Changing a minibinder against a bacterial ester cyclase

The target, a bacterial ester cyclase or one domain of it: MTERNKRLVREFIDAANGKDWERCGAMLAPGFVRHSSTHGQADIDTRERLLKYLRAESETFPDGRETINFLVAEEDKVVVHSRCQGTQQGPMGSLPPSGRILSADLISIYRLADGRIAEVWTEWDSLTGLIQLGHLEPVGLWKPDDRG

The starting binder, 73 residues long: SFFDEKLPEVLRLARKLRRAFEREGFSVELYVYAYRFPGTETYLFKIKNILRPRGFEKGPPIIVELFLQFSNN

The two are predicted to dock like this:
């Protein structure tokens, strides 16, 4: 069960890297949901909306690729530690194309049901990512005294 | 400048939060970071509190980070 679940998740990531959206869609459960704790991002609550999101992401980062560092699995869940890398050549929401490279680690949790991906939770360091892309710049650091 | 007006406000809030944590029995190490969205008057501040219960200062800390964003539109 866990080895089959790891294989399914590897196949999904490979399909996404190859921009094989039909294959990606076939691997998602009918009631698929992607959760995000990233500020300003809503849940993606259908298979069709996930595929739309992945297409948009591939337009922002046409050379985008997710490389798995390792997976762990328990029961119906697979946890993926991976690296996402790409050059921002399209807009990312309201942020204009920067032409810069994003390289960030990603933690994703997949829940498998009936041989398909039913839920995903994704976390990444968006602050570092925005700095890499030049959309945020450090201005300063203060250690205020407590009497001030 | 807009930044020069907001920085003291953020520092005052940070100190107020530190004092509140101290009243609850924590030793607090406080840092304030600032970032700018280039080409804009939009700033992101991070208030980082490293909390340790008094009497247990050698143990693992609790880290509390708060983010504040200000825009001069």
């Amino acid at each position: 069960m866990t080895e089959r679940n790891k294989r399914l998740v590897r196949e999904f990531i490979d399909a996404a890297n190859g921009k094989d959206w039909e294959r990606c869609g076939a691997m998602l459960a009918p009631g698929f949901v992607r959760h995000s704790s990233t500020h300003g991002q809503a849940d993606i609550d259908t298979r069709e909306r996930l595929l739309k999101y992945l297409r948009a992401e591939s337009e922002t980062f046409p050379d985008g690729r997710e490389t798995i560092n390792f997976l762990v699995a328990e029961e119906d869940k697979v946890v993926v530690h991976s690296r996402c890398q790409g050059t921002q050549q399209g807009p990312m929401g309201s942020l204009p194309p920067s032409g810069r490279i994003l390289s960030a680690d990603l933690i994703s949790i997949y829940r498998l049901a009936d041989g398909r991906i039913a839920e995903v939770w994704t976390e990444w360091d968006s602050l570092t990512g925005l700095i890499q892309l030049g959309h945020l710049e450090p201005v300063g650091l203060w250690k205020p005294d407590d009497r001030g | 400048s807009f930044f020069d007006e907001k920085l003291p406000e953020v520092l005052r809030l940070a100190r107020k939060l530190r004092r509140a944590f101290e009243r609850e029995g924590f030793s607090v190490e406080l840092y304030v970071y600032a970032y700018r969205f280039p080409g804009t008057e939009t700033y992101l501040f991070k208030i980082k509190n490293i909390l340790r219960p008094r009497g247990f200062e050698k143990g693992p800390p609790i880290i509390v980070e708060l983010f504040l964003q200000f825009s001069n539109n």

The site runs from the target's helical L127, L130 and I131, through a loop at G134 and H135, along a strand from L136 to W142, and on to K143 and P144. Target H39 and L95 lie in nearby loops. The binder's first strand pairs with the target strand: R36 forms backbone hydrogen bonds with E137, A34 with V139 and G140, and V32 with W142. The binder's first helix rests F3 and L7 against target W142. Every structure and binding effect described here is computed, and none is measured.

Each variant is made from the current lead, the best design so far, and compared with it. All changes are in the binder.

1. What does R18->K + Y31->F do to the starting design? Predicted affinity is essentially unchanged, so the lead stays. In the helix, K18 loses the salt bridge that arginine makes with target D146. On the first strand, F31 lies against target L141 and K143 just as tyrosine does. Both the salt bridge and the tyrosine hydroxyl appear dispensable.

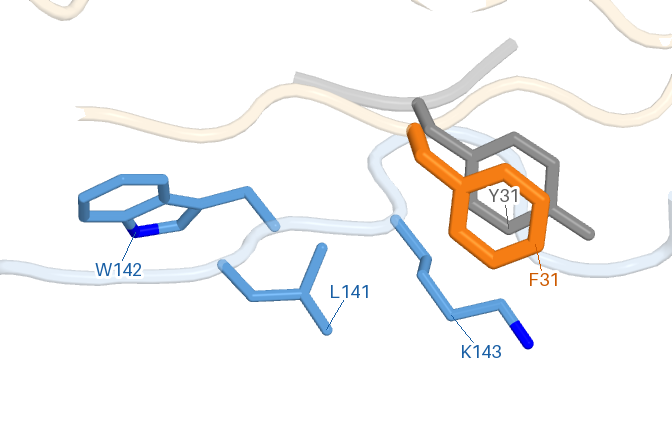
Y31->F beside target L141, W142 and K143, with the old side chain gray, the new one orange and target residues blue. These views use one predicted model apiece and draw its polar contacts as dashes; the discussion ignores those that don't recur across predictions.

2. How does L11->M + L30->E + A34->M compare? It is inferior by the score and is dropped. Helix residue M11 reaches target W142, which leucine only grazes, and E30 still meets target P144. M34 keeps its backbone bonds and adds contact with target V139, while binder F3 loses that residue. Methionine may crowd F3, and glutamate is a poor partner for a proline ring, but neither effect is isolated.

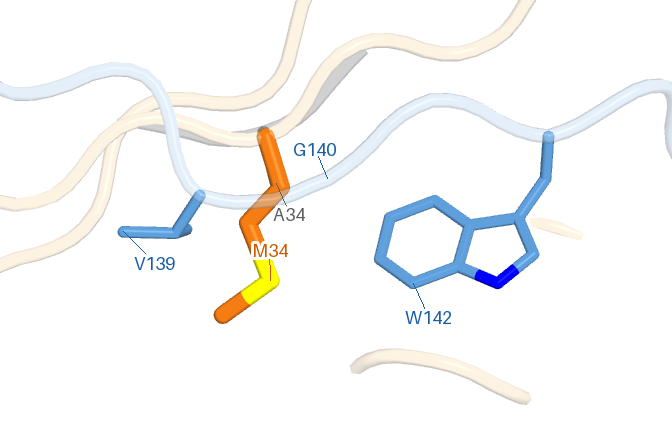
A34->M with target V139, G140 and W142.

3. What follows from L11->E + Y35->P? The pair is expected to reduce affinity sharply and is discarded. No reliable binding arrangement emerges. In the lead, Y35 spreads across target L127, I131, L136, E137 and P138. Proline removes that broad ring and fits strands poorly, while E11 puts a charge near target W142 and P144. Either could be responsible.

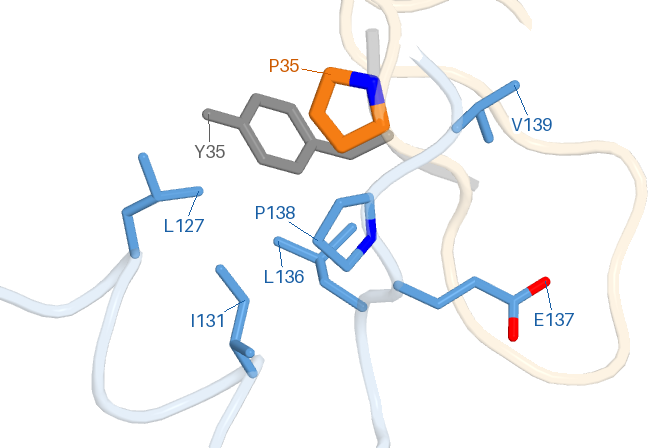
Y35->P, overlaid on the earlier design's pose, with target L127, I131 and L136 through V139.

4. Does R19->K + E29->A + Y31->L shift the prediction? It scores about level, and the lead is retained. Helix position 19 has no lasting target contact with either residue. A29 gives up a salt bridge to target K143, while L31 still covers target L141 and K143. Position 31 seems to need no aromatic ring, and the bridge seems to add little.

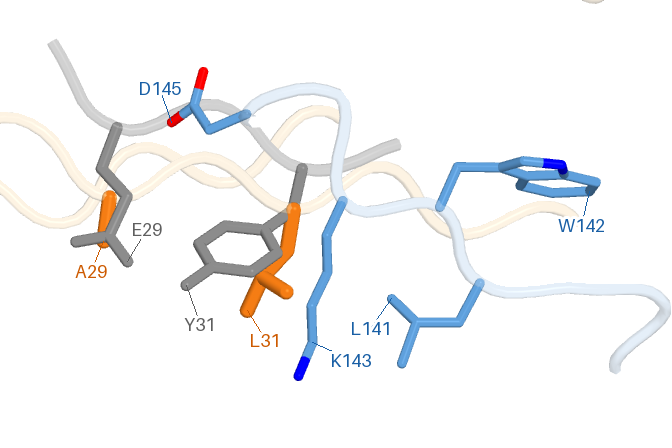
Y31->L + E29->A near target L141, W142, K143 and D145.

5. Where does L30->V + P38->K leave the design? It is expected to enhance affinity and becomes the current lead. V30, a residue well suited to strands, preserves contact with target P144. In the loop after the strand, K38 forms a backbone hydrogen bond with target H135. Lysine has the backbone NH that proline lacks, so it plausibly extends the pairing. Binder R15 also gains a hydrogen bond to the backbone of target P144, and R18 a salt bridge with target D145. The two changes share the credit.

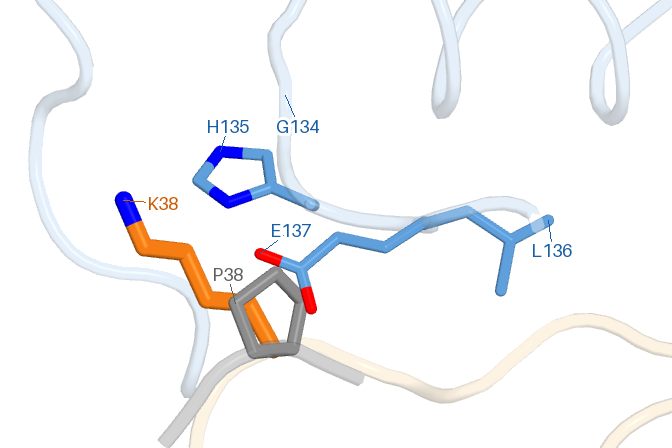
P38->K alongside target G134, H135, L136 and E137.

6. What is the effect of L7->D + A14->I + K46->E? The variant is inferior by the score and goes no further. In the helix, D7 loses leucine's contacts with target W142 and G148. I14 settles against target P144, but binder R15 loses its hold there. E46, on the second strand, only brushes target L127, as lysine does. Replacing a nonpolar neighbor of the tryptophan with a short, charged one is a likely cost.

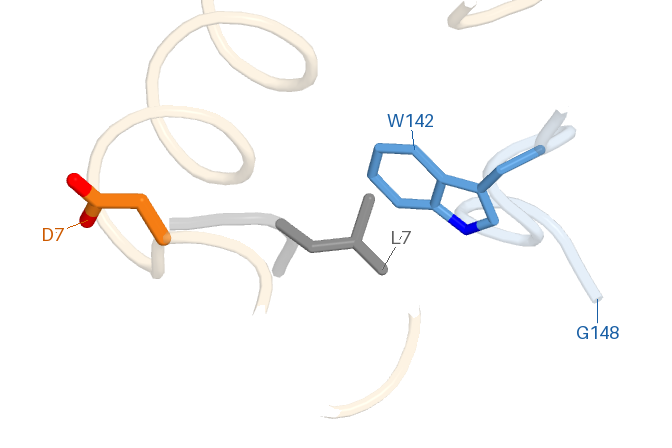
L7->D with target W142 and G148.

7. How does R15->A + A34->R + R36->L fare? It is far inferior by the score, and the lead stands. The complex cannot be modelled with confidence. The changes remove the side chains that bond to target P144 and E137, and put a long, charged residue where A34 sits against target W142. Crowding at 34 is plausible, though the three effects cannot be separated.

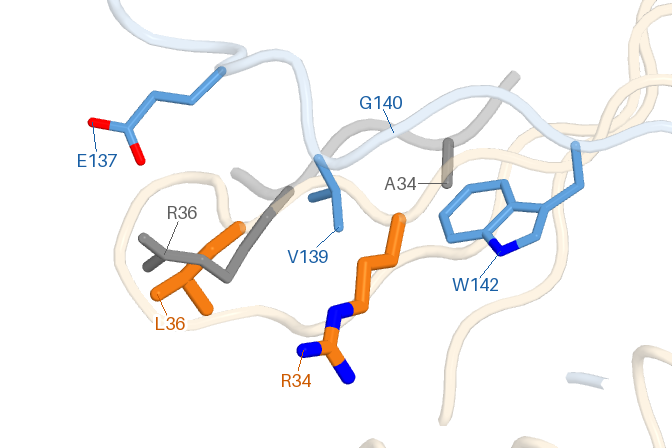
A34->R + R36->L, placed on the earlier design's pose, with target E137, V139, G140 and W142.

8. What happens with L7->E + Y35->K? A large reduction in affinity is expected, so neither is kept. No dependable pose is found. Both changes bring charge to largely nonpolar surfaces, at target W142 for position 7 and around target L127, I131 and L136 for position 35. Such surfaces offer little to repay the cost of stripping water from a charged group.

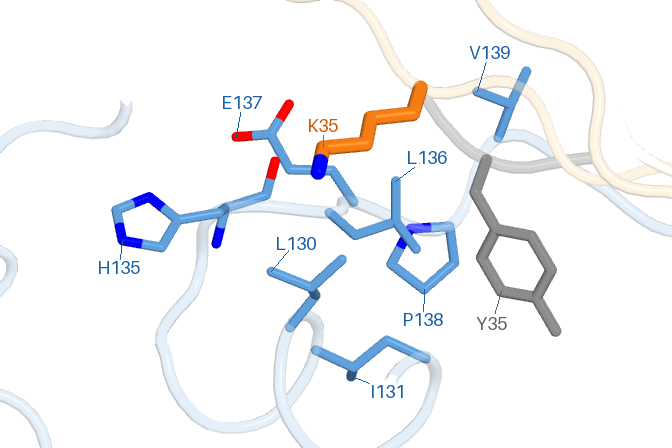
Y35->K, superimposed on the earlier design's pose, with target L130, I131 and H135 through V139.

9. What comes of F3->I + Y33->F + F37->I? This set is expected to reduce affinity greatly and is set aside. I3 still touches target V139 and W142, and F33 still touches target L141. At the end of the strand, I37 meets target L130 instead of L136, and binder Y35 loses target L127 and I131. The ring at 37 may help seat this end of the binder, although the other changes could contribute.

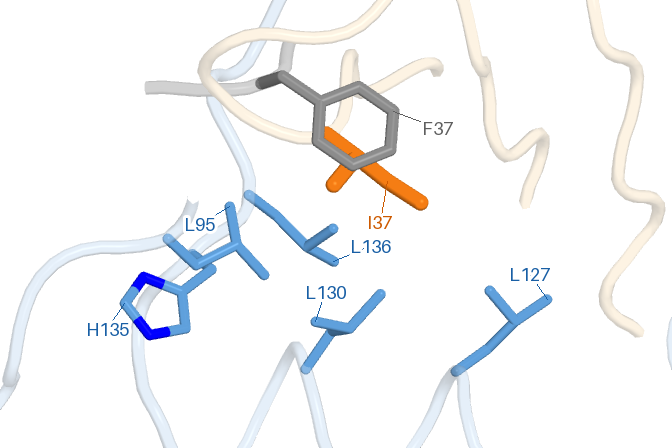
F37->I among target L95, L127, L130, H135 and L136.

10. How is L11->H + A34->Y + F37->V rated? It is far inferior by the score, leaving the lead in place. The modelled pose is too uncertain to read contacts from. Histidine adds polarity near target W142, tyrosine adds bulk at the center of the strand pairing, and valine removes the ring that lies on target L136. Any of these might unsettle the fit.

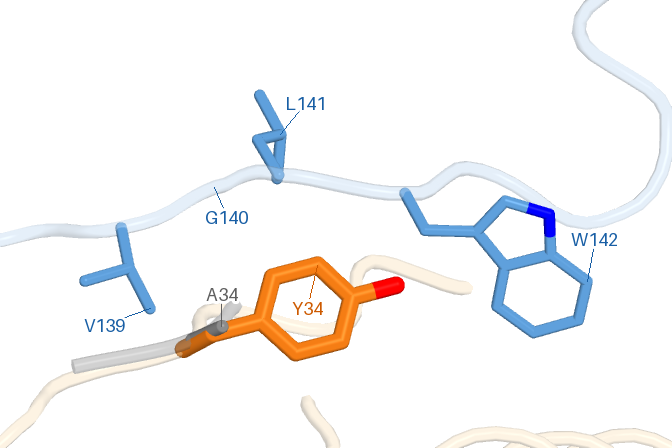
A34->Y next to target V139, G140, L141 and W142.

11. What does R36->I + L44->M bring? Expected affinity stays about the same, and the changes are not adopted. I36 keeps the backbone bond to target E137 and trades the salt bridge for contact with target V139. On the second strand, M44 skims target L127 and L136 as leucine does. Arginine thus looks replaceable, perhaps because nonpolar contact compensates, which suggests that its loss alone does not explain variant 7.

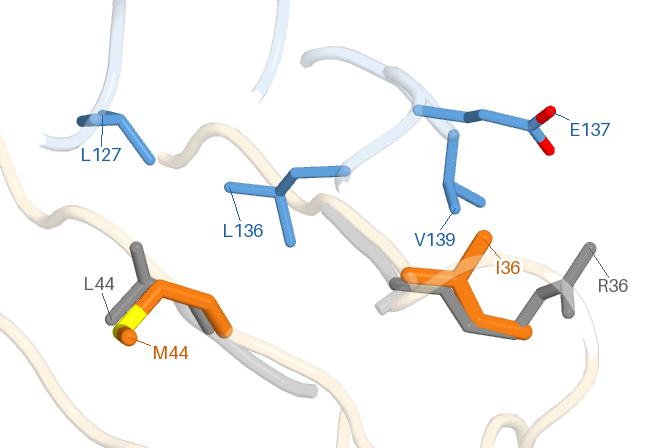
R36->I + L44->M with target L127, L136, E137 and V139.

12. How does the design respond to F37->P + K38->P? The pair is expected to reduce affinity and is left behind. P37 still touches target L136, but P38 loses the backbone bond to target H135, and binder Y35 slips off target L136. This fits the reading of variant 5, in which a free NH at 38 helps, though the ring at 37 disappears too.

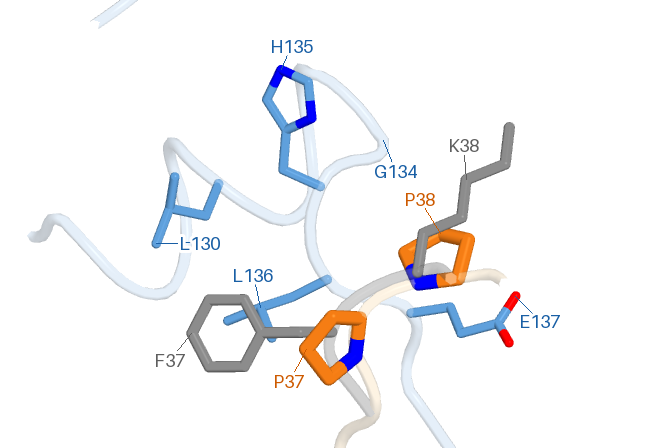
K38->P + F37->P near target L130, G134, H135, L136 and E137.

13. What is the result of R18->Y + F21->Y + F37->W? The variant is superior by the score and takes over as the current lead. W37 keeps target L136 and also reaches target L130. Y18 gives up arginine's contacts with target P144 and D145, and helix position 21 stays off the interface. The larger ring at 37 is the likeliest source of the gain, consistent with the setbacks in variants carrying smaller residues there, but it is not tested alone.

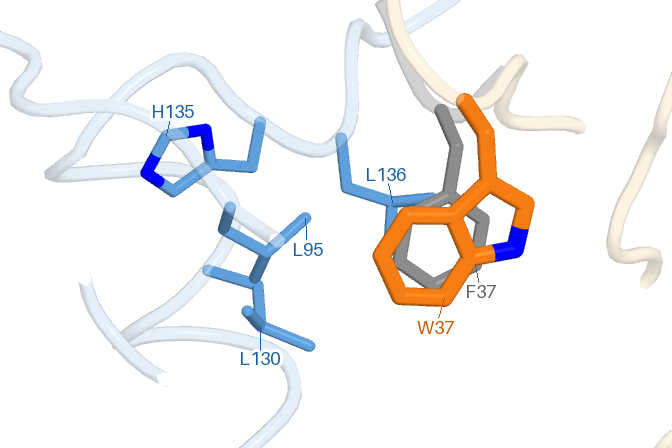
F37->W with target L95, L130, H135 and L136.

14. How does F3->M + R19->N + V32->R turn out? Affinity is expected to fall steeply, and the lead holds. No trustworthy pose results. M3 replaces the ring that rests on target V139 and W142, while position 19 has no regular contact to lose. V32 pairs its backbone with target W142, and a long, charged arginine may disturb that pairing or the binder's own fold.

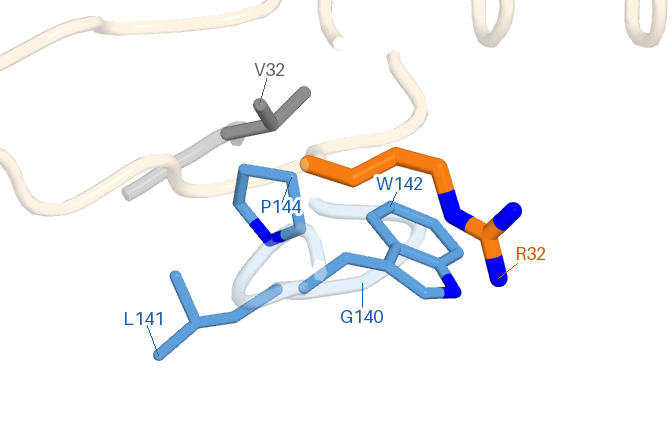
V32->R, laid over the earlier design's pose, with target G140, L141, W142 and P144.

15. Does N49->D + K58->G make a difference? The score hardly moves, and the lead is unchanged. Position 49 on the second strand and position 58 in a loop make no persistent target contact before or after, which may explain the tolerance.

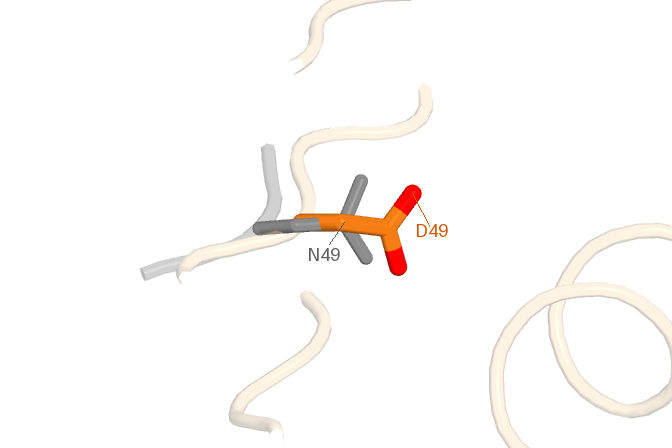
N49->D, with no target residue near enough to draw.

16. And what of S27->N + L66->K? The pair is expected to enhance affinity and is carried forward as the current lead. Neither position, on the first and third strands respectively, holds a steady contact with the target. Elsewhere, binder W37 gains target L95, and binder L44 and F67 gain target H39. A shift in how the sheet sits is possible, but direct contacts at the changed positions do not explain the result.

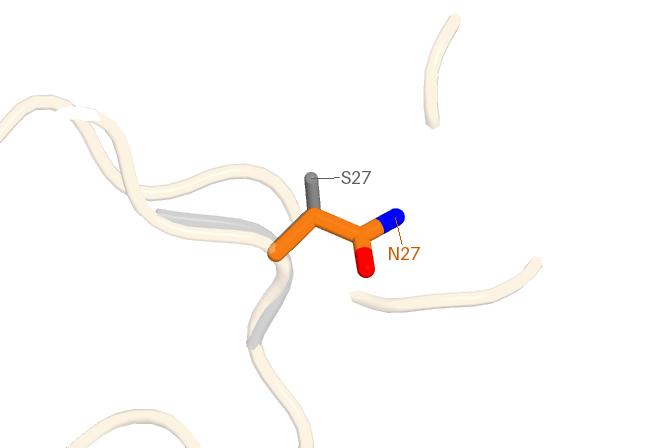
S27->N, with the old binder laid onto the new pose and no target residue within drawing range.

17. What does F3->M + A34->V + R36->G yield? It is inferior by the score and is not kept. M3 retains target W142 but loses V139, which V34 now touches, echoing the exchange in variant 2. G36 keeps its backbone bond to target E137 but has no side chain for a salt bridge or nonpolar contact, and glycine may loosen the strand. Binder L44 and F67 also lose target H39. No single change can be blamed.

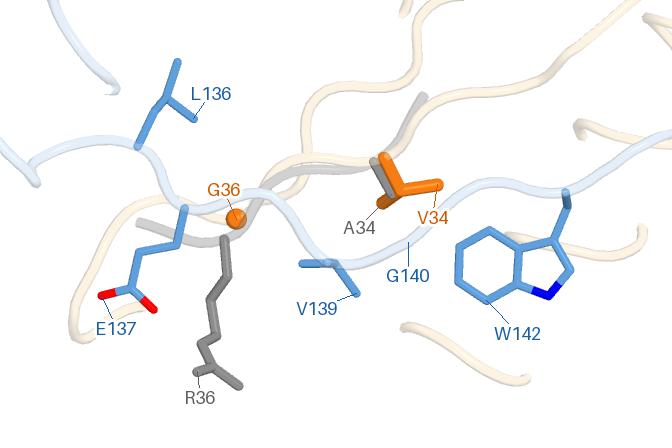
A34->V + R36->G with target L136, E137, V139, G140 and W142.

The best design is variant 16, which is far superior to the start by the score and has a confidently predicted interface. It carries R18->Y + F21->Y + S27->N + L30->V + F37->W + P38->K + L66->K.

Its sequence: SFFDEKLPEVLRLARKLYRAYEREGFNVEVYVYAYRWKGTETYLFKIKNILRPRGFEKGPPIIVEKFLQFSNN

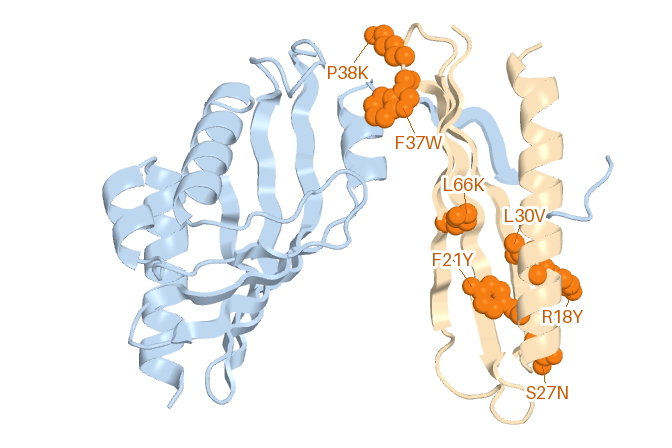
The whole final complex, with the target pale blue, the binder pale orange and side chains that differ from the start as orange spheres.

The predictions favor a binder that pairs a strand with target H135 through W142, using backbone bonds from positions 32, 34, 36 and 38. Since changes always come in groups, the side-chain preferences are inferences. They point to valine at 32, a small alanine at 34 and a residue with a backbone NH at 38. Large aromatics are favored at 35 and 37, with Y35 covering target L127, I131 and L136, and W37 reaching target L95, L130 and L136. From the helix, nonpolar F3 and L7 cover target W142, while R15 and the strand's V30 hold target P144.

There is latitude at binder position 31, which accepts tyrosine, phenylalanine or leucine, and at 36, which accepts arginine or isoleucine. The salt bridges from 18, 29 and 36 appear optional. The predictions disfavor variants with charge at 7, 32 or 35, polar residues at 11, anything larger than alanine at 34, smaller residues at 3 or 37, glycine at 36, or proline at 35, 37 or 38.